# Mutations in an antibody Fv against a ComEA family DNA-binding protein

The target was a ComEA family DNA-binding protein from a Methylococcaceae bacterium.

Target sequence: MIKYFIFLLFFSITLHAEPININTSNATEVANALNGIGLKKANAIIDFREKNGPFSSLNELTRVKGIGQKTLNKNQHNINFANP

Starting heavy (HC) and light (LC) variable domains, each numbered sequentially: VH: EVQLQESGPSLVKPSQTLSLTCSVTGDTDTDGLWSWIRKFPGNKLEYMGYIRYDGITFYHPSLKSRISITRDTSKNQYYLQLNSVTTEDTATYYCARGMPYYWGQGTSVTVSS VL: DIVLTQSPATLSVTPGDSVSLSCRASQSSSNNHHWYQQKSHESPRLLIKYANELASGIPSRFSGSGSGTDFTLSINSVETEDFGMYFCQQKNGWLVTFGGGTKLEIK

The predicted pose of the binder on its target:
Amino acid sequence: MIKYFIFLLFFSITLHAEPININTSNATEVANALNGIGLKKANAIIDFREKNGPFSSLNELTRVKGIGQKTLNKNQHNINFANP
Amino acid sequence: EVQLQESGPSLVKPSQTLSLTCSVTGDTDTDGLWSWIRKFPGNKLEYMGYIRYDGITFYHPSLKSRISITRDTSKNQYYLQLNSVTTEDTATYYCARGMPYYWGQGTSVTVSS
Amino acid sequence: DIVLTQSPATLSVTPGDSVSLSCRASQSSSNNHHWYQQKSHESPRLLIKYANELASGIPSRFSGSGSGTDFTLSINSVETEDFGMYFCQQKNGWLVTFGGGTKLEIK
């Protein structure tokens, strides 16, 4: 009984790779989490967010200089816009 | 250079609607975010909400039932409407742009009988 | 709800002193933490963004540091034009919170 309970608890705490929240993350976190997005592009994402407010959709990211549809497709599963 | 100027009544009675206008002069981008911020007596700041270039709004949860932020882009004007005011809404009201980088000069509003 | 606690509430100094102002957040924000100055009869202005980035046009005697929940604004050699209110701000997505402020005044 206790043996199976401990096994289930251990299994449930492994490997939850959460998407980054593009509206709360800083440039370093964005660059570390997203493929093909280095610090320069991550700073461009932050600058866009500062000017225009939080991103409202995934497609809005393509308005950021250096972020095209190809880069977006690579990363779409790792990005969310949830309000915290 | 972008300049922001608030205007509206300086005195409003309890239970009425406070309506303020932010007039924007200078070059305006096709992008942007405009927000309303107030400073209470005692120097406490509260971020009230914003309207984006695409018309999407956000309102502070404590104000969500009473606040409306709108715009008239043909006049370069942004509006705050706060319903059912009480004396606790007495504050200096600022409009602001961006992060904010630019703040208006502020307008003092007293809510009193 | 996020609470930003600034300390001290008032800091009295002589021009030329170096000072540090504290802001403690009840929750982390991934350094989406900013500092504003408001002088008497003026609008606020941005000093520091993202904990440690100096805003455009701000003198280098201002600096920011900290991470997580503990943030500091430092002024090296306070000048007479620096007296006034200082506010920290934190953004958690759409939610924006300001601290209660620190008044920097002449001793």
């Amino acid at each position: 009984m206790i043996k199976y309970f401990i096994f289930l608890l251990f299994f449930s705490i492994t490997l939850h790779a959460e998407p980054i929240n593009i509206n709360t993350s800083n440039a370093t976190e964005v660059a570390n989490a997203l493929n093909g997005i280095g610090l320069k592009k991550a700073n461009a994402i932050i600058d866009f967010r500062e000017k225009n407010g939080p991103f409202s959709s995934l497609n809005e990211l393509t308005r950021v200089k250096g972020i095209g549809q190809k880069t977006l497709n690579k990363n779409q599963h790792n990005i969310n816009f949830a309000n915290p | 250079e972008v300049q922001l100027q608030e205007s509206g009544p300086s005195l409003v009675k309890p239970s009425q609607t406070l309506s303020l206008t932010c007039s924007v002069t200078g070059d305006t981008d096709t992008d942007g975010l405009w927000s309303w911020i107030r400073k209470f007596p005692g120097n406490k700041l509260e971020y009230m909400g914003y309207i984006r270039y695409d018309g999407i709004t956000f309102y502070h949860p404590s104000l969500k039932s009473r606040i409306s932020i709108t715009r008239d882009t043909s006049k370069n004007q942004y509006y705050l409407q706060l319903n059912s005011v009480t004396t606790e809404d007495t504050a200096t009201y600022y409009c602001a742009r961006g992060m904010p980088y630019y703040w208006g000069q502020g307008t003092s509003v007293t809510v009193s009988s | 709800d996020i609470v930003l606690t600034q300390s001290p509430a008032t800091l009295s100094v002589t021009p030329g002193d170096s000072v540090s102002l504290s802001c403690r957040a009840s929750q982390s924000s991934s350094n989406n933490h900013h500092w504003y100055q408001q002088k008497s009869h003026e609008s606020p202005r941005l000093l520091i963004k993202y904990a440690n980035e100096l805003a455009s046009g701000i003198p280098s005697r201002f600096s920011g540091s900290g991470s997580g929940t503990d943030f500091t604004l430092s002024i090296n050699s306070v000048e007479t034009e620096d007296f006034g209110m200082y506010f920290c701000q934190q953004k958690n997505g759409w939610l924006v919170t300001f601290g209660g402020g620190t008044k920097l005044e002449i001793k």

All structures and changes in binding were computed rather than measured.

## HC G32S + HC Y50L

HC G32S + HC Y50L was predicted to be unfavorable for binding. In the parent sequence, the HC G32 backbone hydrogen-bonded to target N52, and HC Y50 rested against target P54. The candidate could not be placed reliably, so the fate of these contacts was unknown.

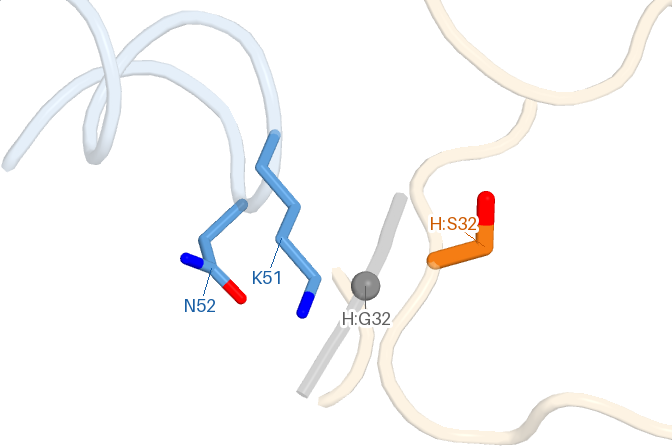
HC G32S near target K51 and N52, with the old side chain gray, the new one orange and target residues blue. These views use one predicted model apiece and draw its polar contacts as dashes; the text goes by what most predictions agree on, which may be fewer bonds.

## HC R52Q + HC Y53T

Predicted binding by the HC R52Q + HC Y53T candidate fell far behind that of the parent sequence. HC R52 had formed a salt bridge with target E60, while HC Y53 hydrogen-bonded to target E60 and R63. No dependable pose emerged, but removing both the charge and the long aromatic side chain plausibly undermined this network.

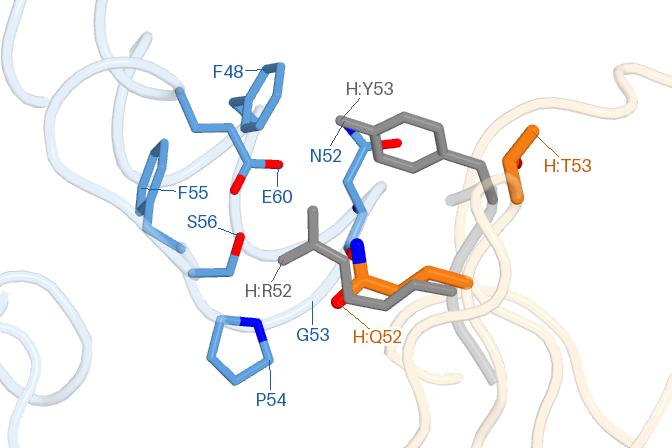
HC R52Q + HC Y53T, overlaid on the parent pose, near target N52, P54 and E60.

## HC I56L + LC K49E

HC I56L + LC K49E seemed to hurt modelled binding. HC I56 had only grazed target S56, whereas the framework residue LC K49 formed a salt bridge with target E50. Reversing that charge probably introduced repulsion, although the candidate's placement was uncertain.

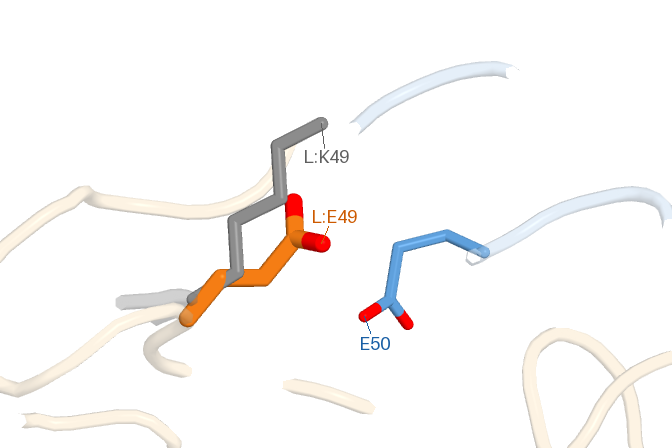
LC K49E beside target E50.

## LC G93Q + LC W94L

LC G93Q + LC W94L was computed to be favorable for binding and was carried forward. LC Q93 packed against target P84, which glycine had only brushed. LC L94 retained tryptophan's contact with target N83 but lost those with P54 and A82. The added packing may have outweighed these losses, though neither mutation was tested alone.

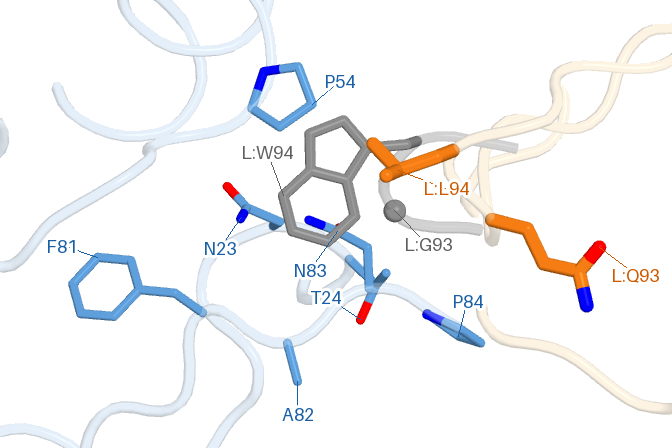
LC G93Q + LC W94L near target P54, A82, N83 and P84.

## HC Y50M + LC S30T

The HC Y50M + LC S30T candidate trailed the parent sequence by a wide margin in predicted binding. HC Y50 had touched target P54 only lightly in this parent, and LC S30 had no persistent partner. With no reliable pose for the candidate, the contacts did not explain the drop.

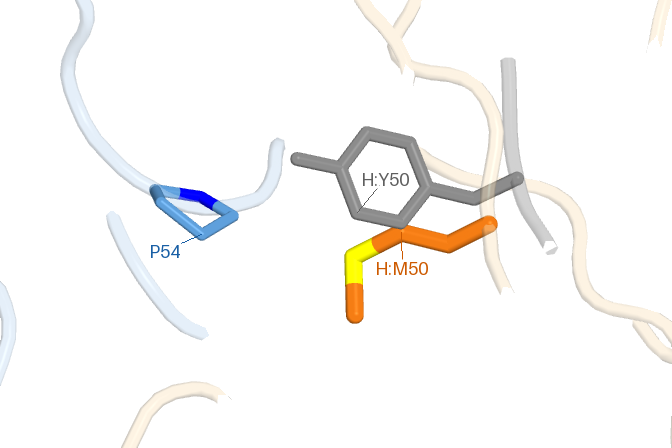
HC Y50M beside target P54.

## HC R52K + LC L95P

HC R52K + LC L95P appeared to weaken predicted binding. Lysine preserved the salt bridge with target E60 and the hydrogen bond to the target P54 backbone, and neither residue at LC 95 made steady contact. Elsewhere, HC G32 and L33 lost backbone hydrogen bonds to target N52 and K51, and HC D29 lost its salt bridge with target K51. New bonds from HC R97 to these target residues apparently did not compensate.

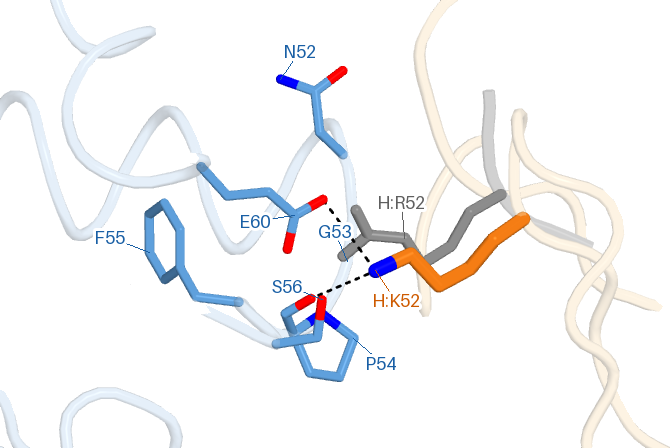
HC R52K near target P54 and E60.

## HC L33F + HC R52K

HC L33F + HC R52K was predicted to be strongly favorable, and the candidate became the parent sequence. HC F33 kept leucine's backbone hydrogen bond with target K51 and extended its packing from target N52 and G53 to include K51. HC K52 maintained arginine's contacts, while the HC D31 salt bridge moved from target R63 to K51. The broad ring may have covered this helix end better, but its contribution was not isolated.

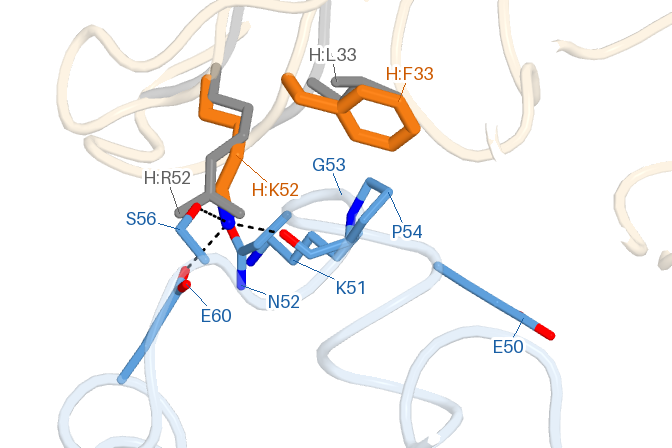
HC L33F + HC R52K near target K51, N52, G53 and E60.

## HC F33G + HC Y53R

Modelled binding by the HC F33G + HC Y53R candidate lagged far behind that of the parent sequence. Glycine left only faint contact with target K51 and N52. HC R53 lost tyrosine's packing and hydrogen bonds with target E60 and R63, and put a positive charge near the latter. Both lost packing and repulsion probably contributed.

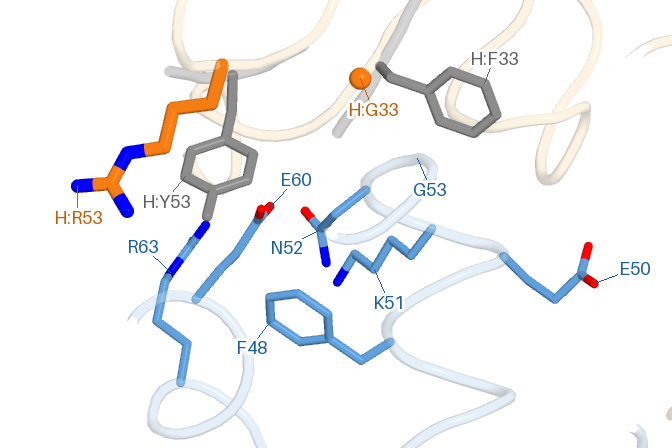
HC F33G + HC Y53R near target K51, N52, E60 and R63.

## HC G32A + HC K52R

HC G32A + HC K52R seemed to impair computed binding. Arginine made the same contacts as lysine, but HC A32 lacked glycine's backbone hydrogen bond to target N52, and HC F33 shifted its packing away from target K51 toward E50 and P54. The added methyl group may have altered how the loop sat.

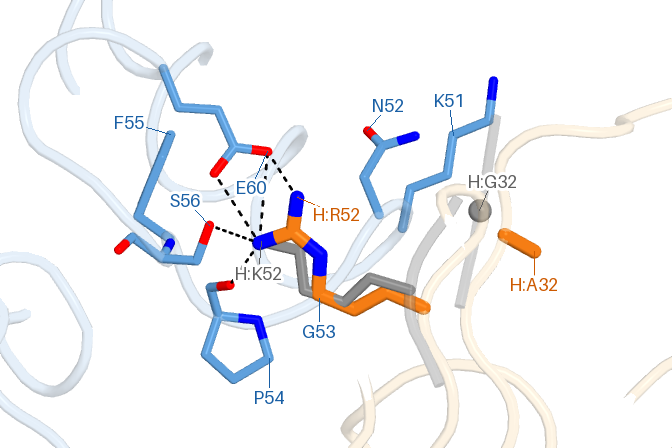
HC G32A + HC K52R near target K51, N52, P54 and E60.

## HC F33Y + HC K52Q

HC F33Y + HC K52Q was highly unfavorable for predicted binding. Tyrosine reproduced phenylalanine's contacts. Glutamine still hydrogen-bonded to the target backbone but could not form the salt bridge with target E60, and HC D31 switched from target K51 back to R63. This suggested that hydrogen bonding could not replace positive charge at HC 52, although a cost from the tyrosine hydroxyl remained possible.

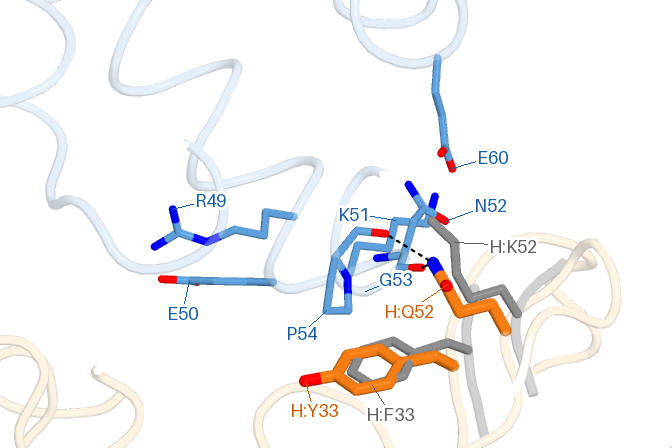
HC F33Y + HC K52Q near target K51, N52, P54 and E60.

## HC G32D + HC Y50E

Expected binding by the HC G32D + HC Y50E candidate was far below that of the parent sequence. The original residues had supplied a backbone hydrogen bond to target N52 and packing against target P54. No trustworthy pose was obtained, but added carboxylates may have been poorly suited to a site bearing target E50 and E60.

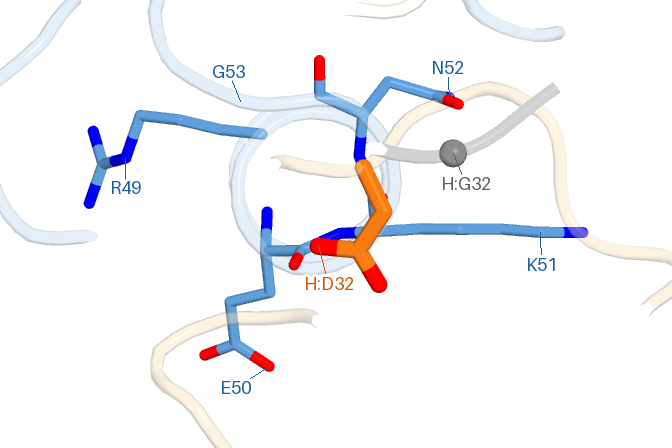
HC G32D, overlaid on the parent pose, near target E50, K51 and N52.

## HC D31Q + LC S30Y

HC D31Q + LC S30Y appeared to reduce modelled binding. HC D31 had formed a salt bridge with target K51 and a hydrogen bond to target N52, whereas glutamine only skimmed them. LC 30 remained marginal to target E29, and HC Y101 lost contact with target E50. Loss of the aspartate's charge pairing was a plausible cause.

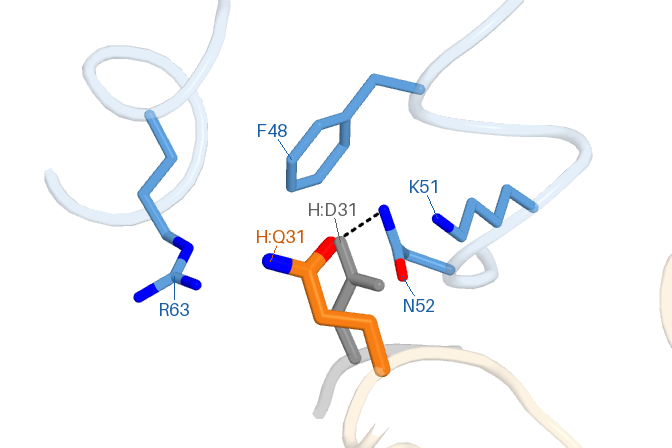
HC D31Q near target K51, N52 and R63.

## HC Y101K + LC K91T

HC Y101K + LC K91T was predicted to favor binding, and both mutations were kept. HC K101 gave up tyrosine's hydrogen bond and packing with target E50, and HC M99 lost a backbone bond to the same residue. LC T91, like the lysine before it, scarcely reached target T24. These contacts did not account for the gain.

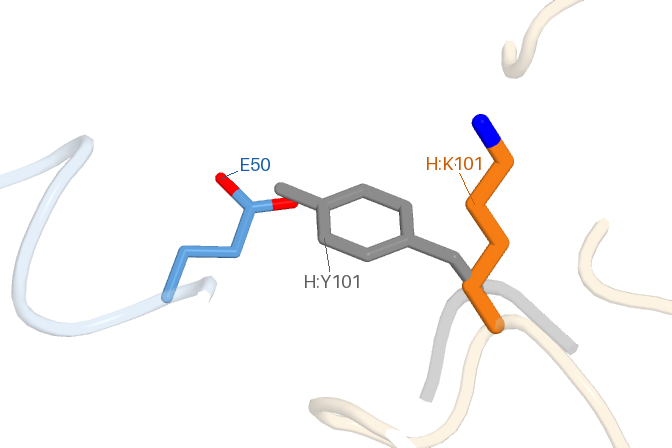
HC Y101K near target E50.

## HC P100L + LC L95P

Predicted binding by the HC P100L + LC L95P candidate resembled that of the parent sequence, which was retained. Neither position engaged the target appreciably before or after, consistent with the neutral result. Nearby, HC M99 regained its backbone bond with target E50, and LC L94 exchanged target P54 for P84.

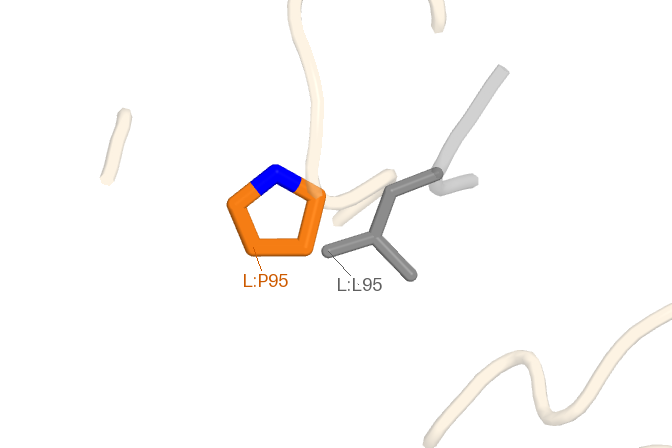
LC L95P, with no target residue close enough to be drawn.

## HC D31L + HC G32D

HC D31L + HC G32D seemed to hurt computed binding. Leucine still lay against target K51 but lost the salt bridge, and the HC 32 backbone bonded to target K51 instead of N52. HC D29 also lost its salt bridge with target K51, and HC F33 its packing there. Hydrophobic contact apparently substituted poorly for charge pairing, though the glycine replacement could also have contributed.

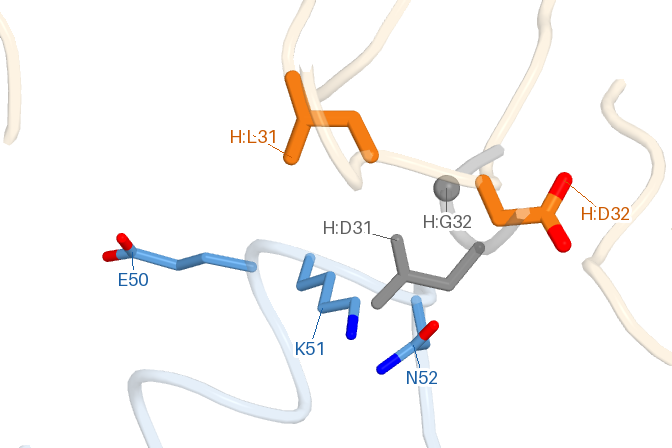
HC D31L + HC G32D near target E50, K51 and N52, with the parent overlaid on the new pose.

## Final design and target preferences

The best design carried HC L33F + R52K + Y101K and LC K91T + G93Q + W94L. It had a confidently modelled interface and was predicted to bind far better than the starting design.

Final sequence: VH: EVQLQESGPSLVKPSQTLSLTCSVTGDTDTDGFWSWIRKFPGNKLEYMGYIKYDGITFYHPSLKSRISITRDTSKNQYYLQLNSVTTEDTATYYCARGMPKYWGQGTSVTVSS VL: DIVLTQSPATLSVTPGDSVSLSCRASQSSSNNHHWYQQKSHESPRLLIKYANELASGIPSRFSGSGSGTDFTLSINSVETEDFGMYFCQQTNQLLVTFGGGTKLEIK

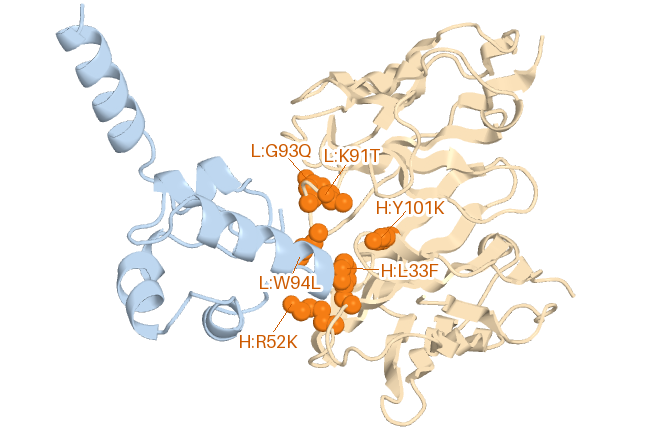
The final complex, with the target pale blue, the binder pale orange and side chains that differ from the start as orange spheres.

The predictions favored a binder that closely followed target K51 to P54. This meant acidic residues at HC 29 and 31 for target K51, glycine at HC 32 for a backbone bond to target N52, phenylalanine at HC 33 for packing, and tyrosine at HC 50 against target P54. Target E60 was best served by a positive side chain at HC 52, alongside HC Y53, which also hydrogen-bonded to target R63. LC K49 and Y50 provided charge and hydrogen-bond partners for target E50, while LC Q93 with L94 suited the target's C-terminal region. HC K101 with LC T91 was favored without an evident structural reason.

Because mutations came in pairs, preferences at single positions remained inferences. The predictions disfavored candidates that replaced HC G32, Y50 or Y53, removed the side chain at HC 33, neutralized HC 31 or 52, or introduced like charges beside target E50 or R63.